The target is KdgF, a protein of pectin degradation. The site addressed here spans several strands and their adjoining loops, where a mostly nonpolar patch is bordered by charged side chains. A 72-residue minibinder lays two helices across it.

Target sequence: MRRYFIDDETPWEELGDGIKRKIITWSDDLMMVCVHFAKGAIGTPHKHDIHDQIAYVAAGSFEVVIEGEKRILKTGDAYMAVKNEMHGVVSLEEGSVLIDTFSPKRADFL

Starting binder: SDNADESADFYRKAAKTYSDKALADPGASPARKQQLLDHALSAVKFARELGNDDLGDELMGVAEDAFPDLLN

Computed backbone of the complex, before any changes:
């Protein structure tokens, strides 16, 4: 569990393929994560069997696919993917950022 | 409806991107090759789950060309 996130004190975790991540804060029931994308980087389509997810576009823009529906989301927009819904994204601009919130926490990130 | 067609280009882009990364790095570790394959196969799986079996077969062919040692 983390109470505070200090951006300047938290290094990026390089995930490869143009993606890097910072875990912002978490408890057992909530986790917030910042994900930074190079232009054209892909959040590979996947689904979660136990997590609901909200993703907020904090910078740039994304092509988002959820269950076969495609939308372009820009800064200020968001999507929800509940348990077992397929979702994926493509970053359309260099330095695009998603703020992902998961319930319960993604223990696999820790 | 056209929902499967709306997402088709997304799945093509995903499968091709990871397959091309594998073709560009034949010396990648076994773990890296498996990671790339898993990403490409995710696109195949979800194309088929949406009922677009022709797209799924197309994308499987792309993956088979890029991962011959893993996809016998």
């Amino acid at each position: 569990m983390r109470r505070y996130f200090i951006d300047d004190e938290t290094p990026w975790e390089e995930l490869g393929d143009g993606i890097k991540r910072k875990i912002i804060t978490w408890s057992d029931d909530l986790m917030m994560v910042c994900v930074h994308f190079a232009k054209g980087a892909i959040g590979t389509p996947h689904k979660h069997d136990i997590h609901d997810q909200i993703a907020y576009v904090a910078a740039g823009s994304f092509e988002v696919v959820i269950e076969g529906e495609k939308r372009i989301l820009k800064t200020g927009d968001a999507y929800m993917a509940v348990k077992n819904e397929m979702h994926g994204v493509v970053s359309l601009e260099e330095g695009s950022v998603l703020i992902d919130t998961f319930s319960p926490k993604r223990a696999d990130f820790l | 409806s056209d929902n499967a067609d709306e997402s088709a280009d997304f799945y093509r882009k995903a499968a091709k991107t990871y397959s091309d990364k594998a073709l560009a790095d034949p010396g990648a570790s076994p773990a890296r090759k498996q990671q790339l394959l898993d990403h490409a196969l995710s696109a195949v799986k979800f194309a088929r789950e949406l009922g677009n079996d022709d797209l799924g077969d197309e994308l499987m062919g792309v993956a088979e060309d890029a991962f011959p040692d893993l996809l016998n």

All structures and all gains or losses in binding described here are computed, and none has been checked by experiment. Each variant is made from, and compared with, the best design so far, called the reference. The starting binder is the first reference, and only a higher-ranking variant replaces it.

## Variant 1: Y18N

With Y18N, the design is predicted to bind worse. The binder's Tyr18, on the first helix, rests against the target's Ile42 and forms hydrogen bonds with that residue's backbone and with Thr44. Asparagine can also form hydrogen bonds, but it is probably too short and polar to replace the ring. The variant has no reliable modelled placement, so its contacts are unknown.

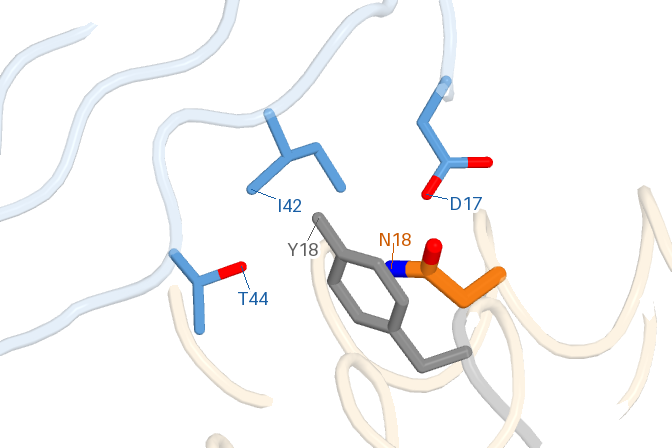
Y18N beside the target's Asp17, Ile42 and Thr44, with the old side chain in gray, the new one in orange and target residues in blue. Here and below, any dashes link polar atoms that lie close in one sampled model; some don't hold up in repeat predictions, and the text doesn't count them.

## Variant 2: N3Q+F10K+K21H

N3Q+F10K+K21H ranks lower than the reference. The binder's Phe10 fills a patch formed by the target's Pro45, Glu63, Val65, Gly88, Val89 and Val90. Binder Lys21 forms a salt bridge with target Asp17, while Asn3 only grazes target Gly68. Putting a charge into the largely nonpolar patch is a plausible cost, but the substitutions come together and their new contacts are uncertain.

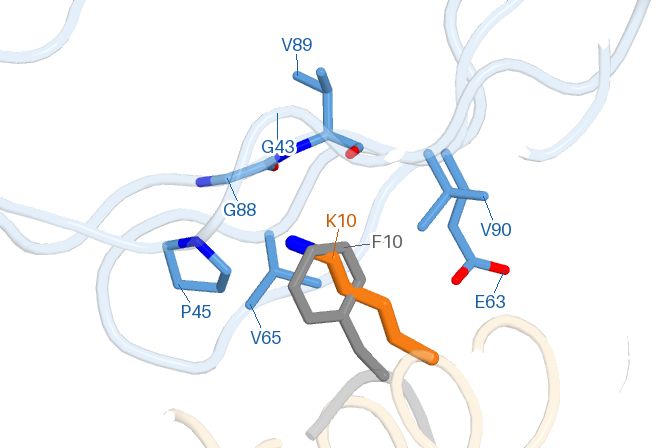
F10K among the target's Pro45, Glu63, Val65 and Val90.

## Variant 3: Y18R+S42Y+E49W

Predicted binding is reduced by Y18R+S42Y+E49W. Besides replacing Tyr18, this changes two polar residues on the binder's second helix: Ser42, which hydrogen-bonds to the backbone of target Pro45, and Glu49, which pairs with target Lys47. Large rings may suit these spots poorly, although the complex is too uncertain to show where they go.

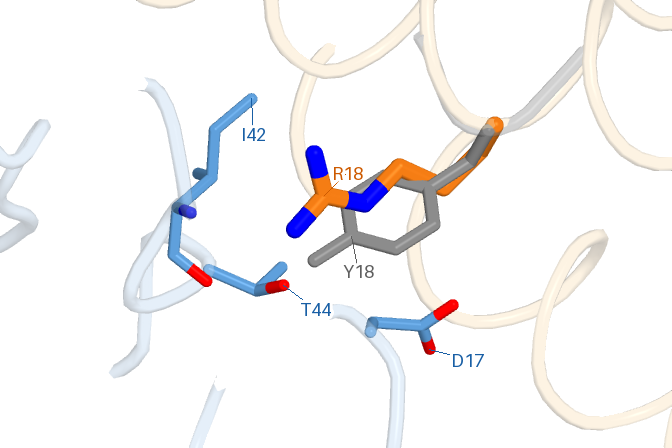
Y18R, overlaid on the reference pose, near the target's Asp17, Ile42 and Thr44.

## Variant 4: E6D+R32Y

The pair E6D+R32Y is expected to hurt. In the reference, binder Glu6 makes a backbone hydrogen bond with target Lys70, and binder Arg32 forms a salt bridge with target Asp17. Aspartate keeps the negative charge with less reach, while tyrosine gives up the positive charge altogether. Either could matter, and no dependable structure emerges to distinguish them.

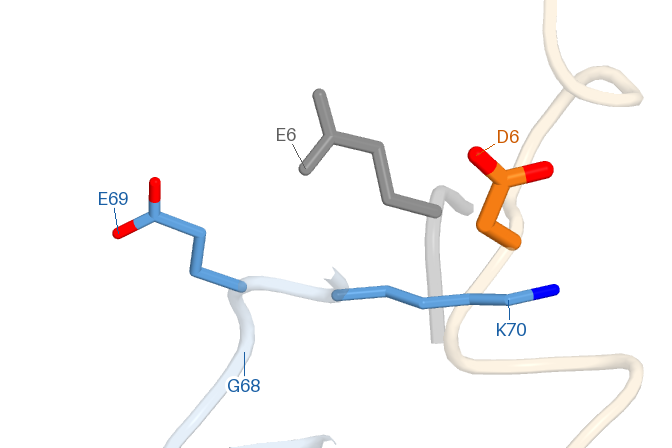
E6D next to the target's Gly68, Glu69 and Lys70.

## Variant 5: S7V+Y18F

S7V+Y18F ranks higher and becomes the reference. The binder's Ser7 lies against target Val65 and Gly68, whereas Val7 meets Gly68, Glu69 and Lys70. Binder Phe18 loses the tyrosine's hydrogen bonds but stays on target Ile42 and also touches Asp17. Elsewhere, binder Asn3 gains a hydrogen bond to the backbone of target Lys70, and binder Lys21 keeps its salt bridge with target Asp17 but no longer packs against it.

Added nonpolar contact may outweigh the lost hydrogen bonds, which compete with water at a protein surface. This comparison cannot divide the credit between the two substitutions.

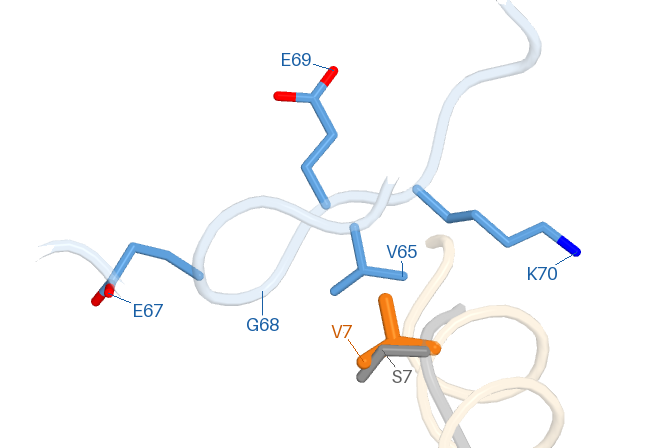
S7V with the target's Val65, Gly68, Glu69 and Lys70.

## Variant 6: F18H+L36I+L50H

The modelled interaction gets much weaker with F18H+L36I+L50H. Histidine replaces both the binder's Phe18, on target Asp17 and Ile42, and its Leu50, against target Glu67. Binder Leu36 hardly reaches the target. Making two hydrophobic contact residues more polar could explain the drop, but the variant cannot be placed with confidence.

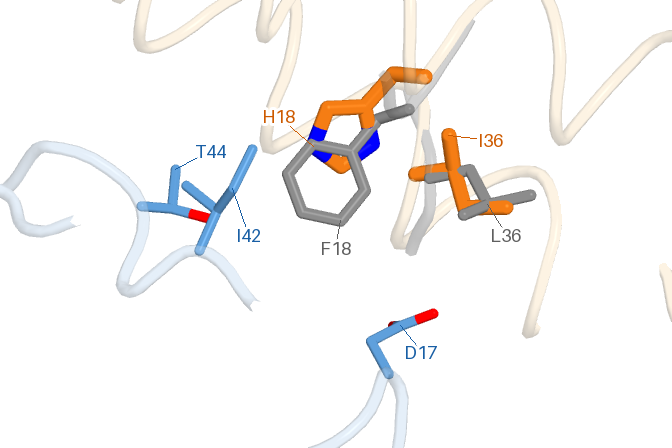
F18H and L36I, superimposed on the reference pose, by the target's Asp17, Ile42 and Thr44.

## Variant 7: E6D+Q35S+L36F

E6D+Q35S+L36F is predicted to bind far worse. Binder Glu6 leans on target Lys70 in the reference, while binder Gln35 and Leu36 merely skim the surface around target Asp17. Both variants containing E6D fare poorly, which casts suspicion on the shorter side chain. Crowding by Phe36 is also possible, and without a trustworthy pose the cause stays open.

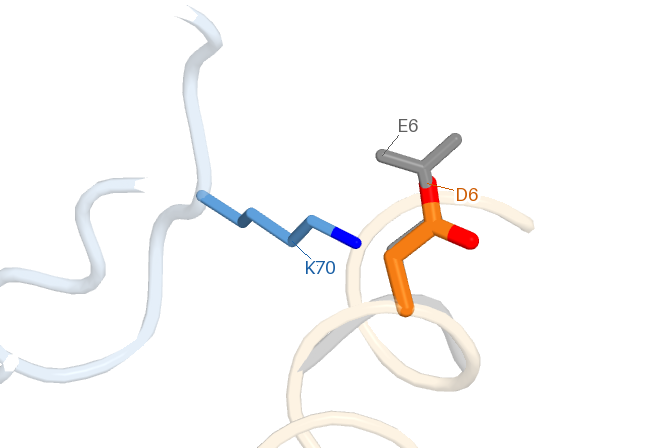
E6D alongside the target's Lys70.

## Variant 8: N3D+A14V+F46M

Predicted binding is improved by N3D+A14V+F46M, and all three substitutions pass into the new reference. The binder's Ala14 touches only target Ile42, whereas the larger Val14 spans Ile42 and Pro45, a natural match for a branched nonpolar side chain. Binder Phe10 also gains contact with target Glu63.

The other two positions give up contacts. Binder Met46 keeps target Pro45 and Met86 but loses His46 and Lys47. Binder Asp3 leaves target Glu69 and Lys70 and just brushes Gly68, and nearby Val7 also loses Lys70. The contacts point toward A14V as the useful change, without isolating it.

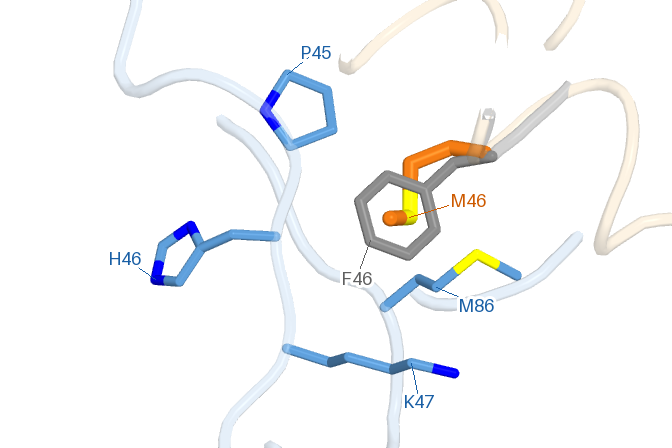
F46M facing the target's Pro45, His46, Lys47 and Met86.

## Variant 9: E6F

On its own, E6F ranks far lower. The new ring lies against target Lys70, as the glutamate does, but offers no negative charge to complement the lysine. Other contacts shift as well: binder Phe10 loses target Glu63, binder Leu50 loses target Glu67, and binder Phe18 gains target Thr44. Lost electrostatic attraction and altered seating are plausible reasons. If E6D contributes to the earlier losses, length matters here as well as charge.

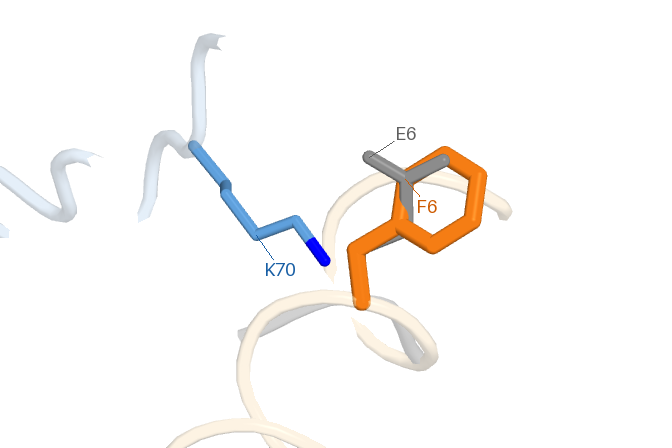
E6F beside the target's Lys70.

## Variant 10: T17I

T17I weakens the modelled interaction. Both threonine and isoleucine at binder position 17 sit against the target's Ile42, so the contacts do not explain the result. A more hydrophobic side chain is not automatically favored, even beside a hydrophobic partner.

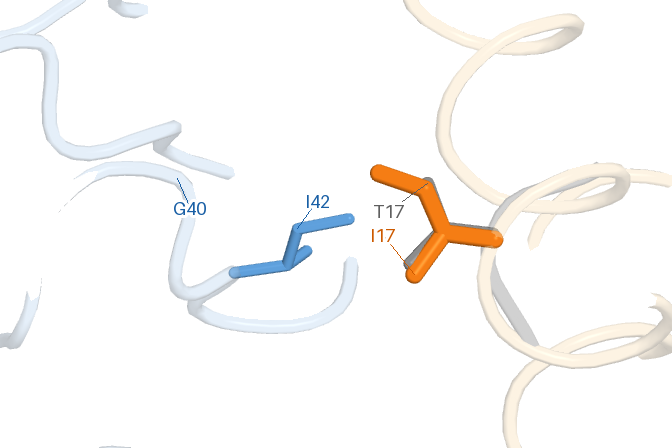
T17I near the target's Gly40 and Ile42.

## Variant 11: K21H+R32N+M46V

K21H+R32N+M46V is expected to hurt badly. The binder's Lys21 and Arg32 each form a salt bridge with target Asp17, one from each helix, and neither asparagine nor a mostly neutral histidine supplies that charge. Valine also has less reach than methionine toward target Pro45 and Met86. These are likely costs, though the variant settles into no convincing arrangement.

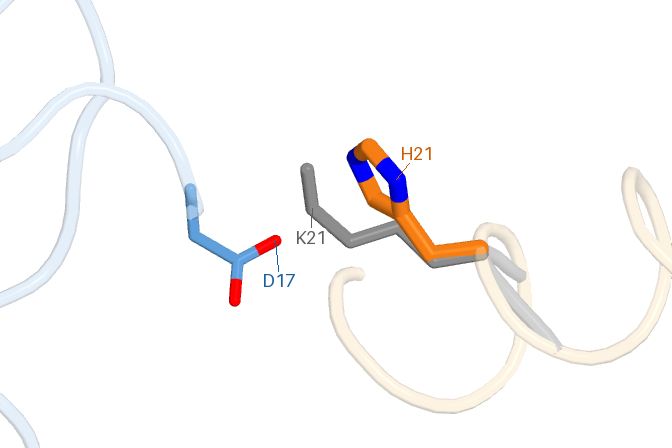
K21H, laid onto the reference pose, with the target's Asp17.

## Variant 12: D3N

Predicted binding is essentially unchanged by D3N, so the reference keeps Asp3. The restored asparagine regains contact with target Glu69 and its hydrogen bond to the Lys70 backbone, and binder Val7 touches that lysine again. Extra contacts at the edge of an interface need not bring a predicted gain. The result also suggests that N3D contributes little to variant 8.

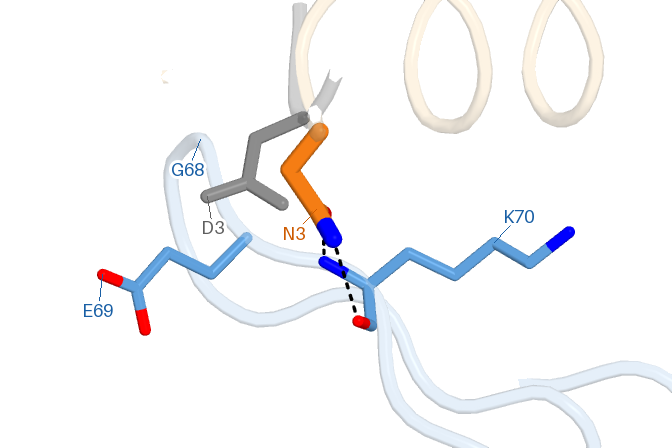
D3N by the target's Gly68, Glu69 and Lys70.

## Variant 13: R32M

With R32M, predicted binding is sharply reduced. The binder's Arg32 pairs with target Asp17, whereas Met32 makes no lasting contact with the target. Methionine is long and flexible but uncharged, so this single substitution is good evidence that the salt bridge matters, even with binder Lys21 still present.

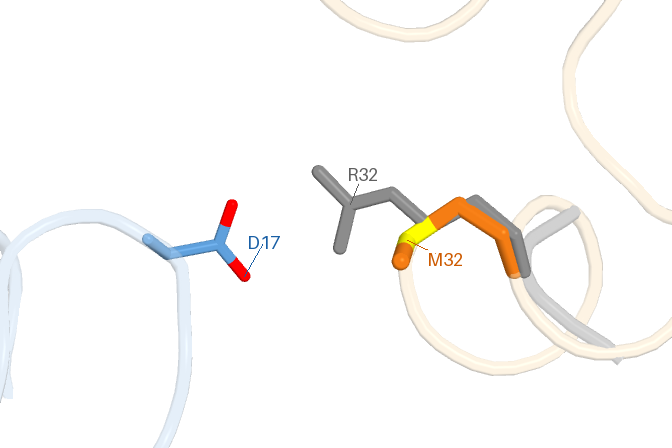
R32M opposite the target's Asp17.

## Variant 14: Y11W+K13N+V14M

Y11W+K13N+V14M ranks much lower. In the reference, binder Tyr11 and Val14 both meet target Pro45, with Val14 also on Ile42. Binder Lys13 pairs with target Glu63 and lies along Val90. The variant enlarges two packed side chains and removes a charge, so crowding and a lost salt bridge are both candidates. Its own geometry remains unresolved.

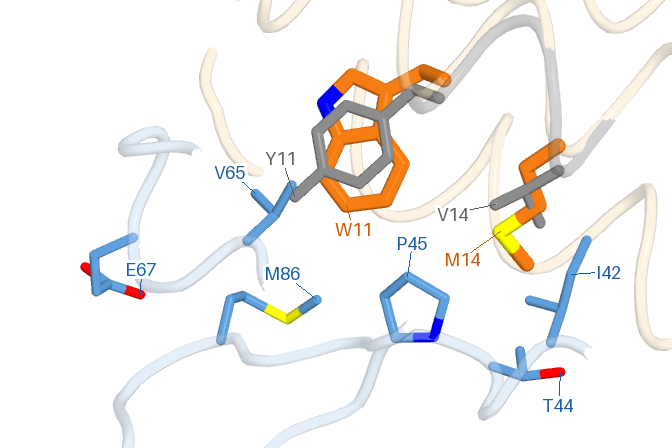
V14M and Y11W around the target's Ile42, Pro45, Val65 and Met86.

## Variant 15: F18L+L36A+E49D

The design carrying F18L+L36A+E49D is predicted to bind much worse. Each substitution makes a binder side chain smaller. Leu18 lacks the flat ring that covers target Asp17 and Ile42, Asp49 may fall short of target Lys47, and Ala36 trims a marginal contact. Reduced reach is a reasonable guess, since no firm placement is available.

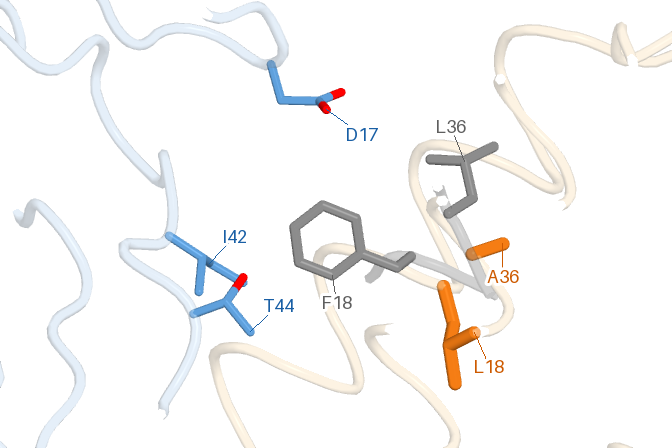
F18L and L36A, overlaid on the reference pose, near the target's Asp17, Ile42 and Thr44.

## Variant 16: F10V+S42T+L50V

F10V+S42T+L50V makes the modelled interaction far weaker. Valine is probably too small to fill the target patch between Pro45 and Val90 that binder Phe10 occupies. However, binder Leu50, which touches target Glu67 and Met86, is shortened too, and the lightly engaged Ser42 gains a methyl group. With the new contacts undefined, the loss cannot be assigned to F10V alone.

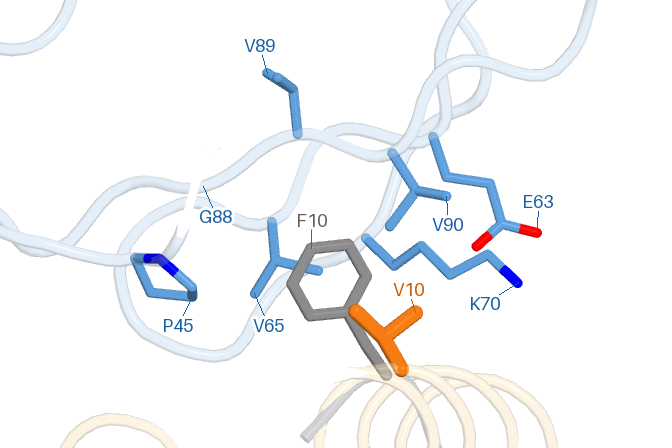
F10V among the target's Pro45, Val65, Gly88, Val89 and Val90.

## Variant 17: V7A+K21R

V7A+K21R ranks far lower. The binder's Ala7 retains target Val65 and Gly68 but loses Glu69, while Arg21 preserves the salt bridge with target Asp17. Binder Phe18 picks up target Thr44, and binder Ser42 picks up target Pro45. These modest shifts do not readily account for so large a drop.

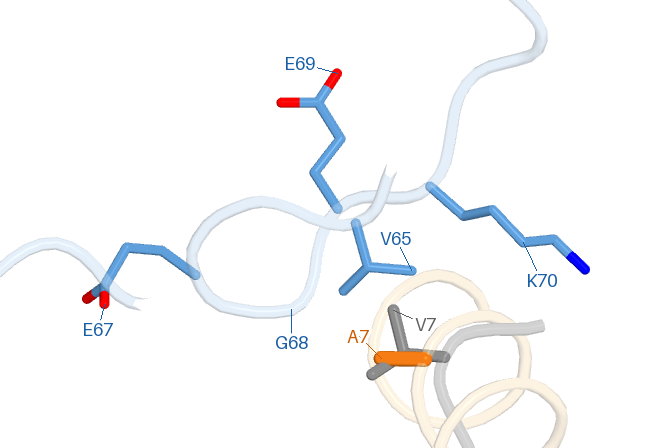
V7A beside the target's Val65, Gly68 and Glu69.

## Variant 18: V7A

V7A alone is predicted to bind worse. Of the valine's target partners, Val65, Gly68 and Glu69, alanine keeps only Gly68, which suggests that valine's bulk is useful. Binder Phe18 and Ser42 gain the same contacts as in variant 17, and binder Phe10 loses target Glu63. The loss is smaller than with V7A+K21R, implying that arginine at position 21 adds a cost in that pairing despite conserving the charge.

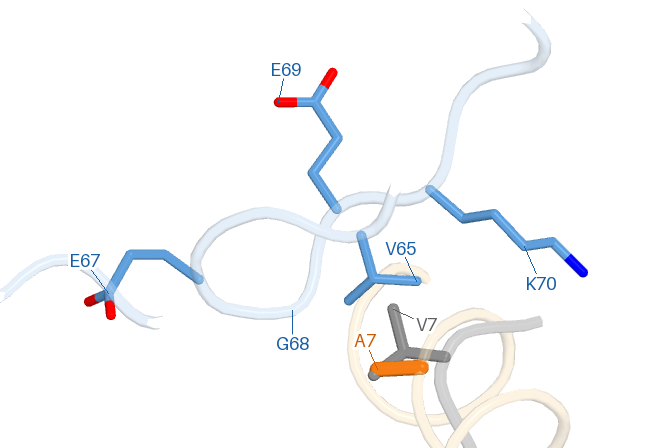
V7A with the target's Val65 and the stretch from Glu67 to Lys70.

## Variant 19: M46F

The modelled interaction gets stronger with M46F, which joins the reference. Binder Met46 reaches only target Pro45 and Met86, whereas the restored phenylalanine also covers His46 and Lys47. The broad, rigid ring seems to suit this loop surface better. Meanwhile, binder Lys21 packs against target Asp17 again, and binder Phe10 and Leu50 lose target Glu63 and Glu67, respectively.

Variant 8 therefore probably improves in spite of F46M. With position 3 about neutral, A14V is the likely source of that gain, although it is never tested alone.

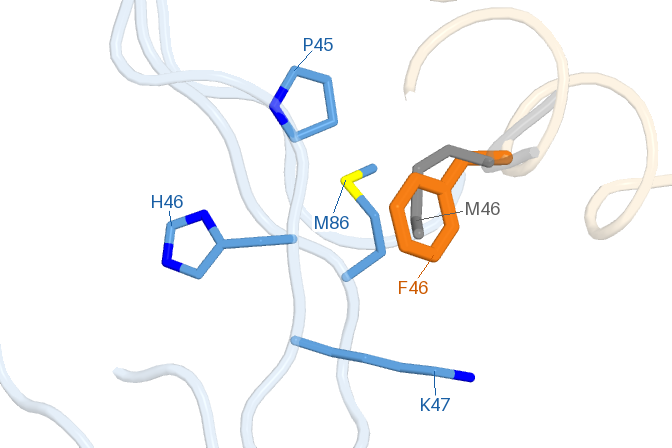
M46F against the target's Pro45, His46, Lys47 and Met86.

## The resulting design

Variant 19 is the best design overall and is predicted to bind far better than the starting binder. It differs from the start by N3D+S7V+A14V+Y18F, and its interface is modelled with confidence.

Final binder: SDDADEVADFYRKVAKTFSDKALADPGASPARKQQLLDHALSAVKFARELGNDDLGDELMGVAEDAFPDLLN

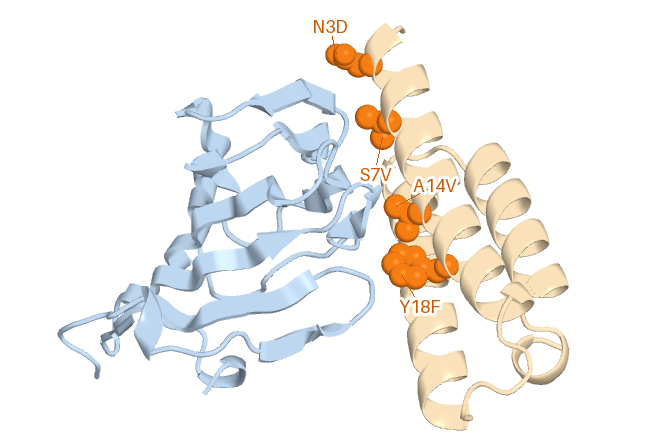
The whole final complex, with the target in pale blue, the binder in pale orange and the side chains that differ from the start as orange spheres.

## What this target wants

The predictions favor a nonpolar center with well-matched side chain sizes. On the binder's first helix, Phe10 fills the patch around target Pro45, Val65 and Val90, and Phe18 covers target Ile42. Valines suit binder positions 7 and 14, the first beside target Val65 and Gly68 and the second across Ile42 and Pro45. On the second helix, phenylalanine at position 46 is preferred to methionine for the target loop from Pro45 to Lys47.

Around this center, the predictions favor complementary charges. The clearest cases are binder Arg32 facing target Asp17 and binder Glu6 beside target Lys70. The binder's Lys21, Lys13 and Glu49 pair with target Asp17, Glu63 and Lys47, respectively, though they are changed only in combinations. Binder position 3 accepts either asparagine or aspartate.

Single substitutions argue against replacing the binder's Arg32 or Glu6 with a hydrophobic residue, shrinking Val7, or turning Thr17 into isoleucine. Asparagine at position 18 also ranks lower, and the combined variants suggest more broadly that the aromatic rings at binder positions 10 and 18 should not be traded for smaller, more polar or charged side chains.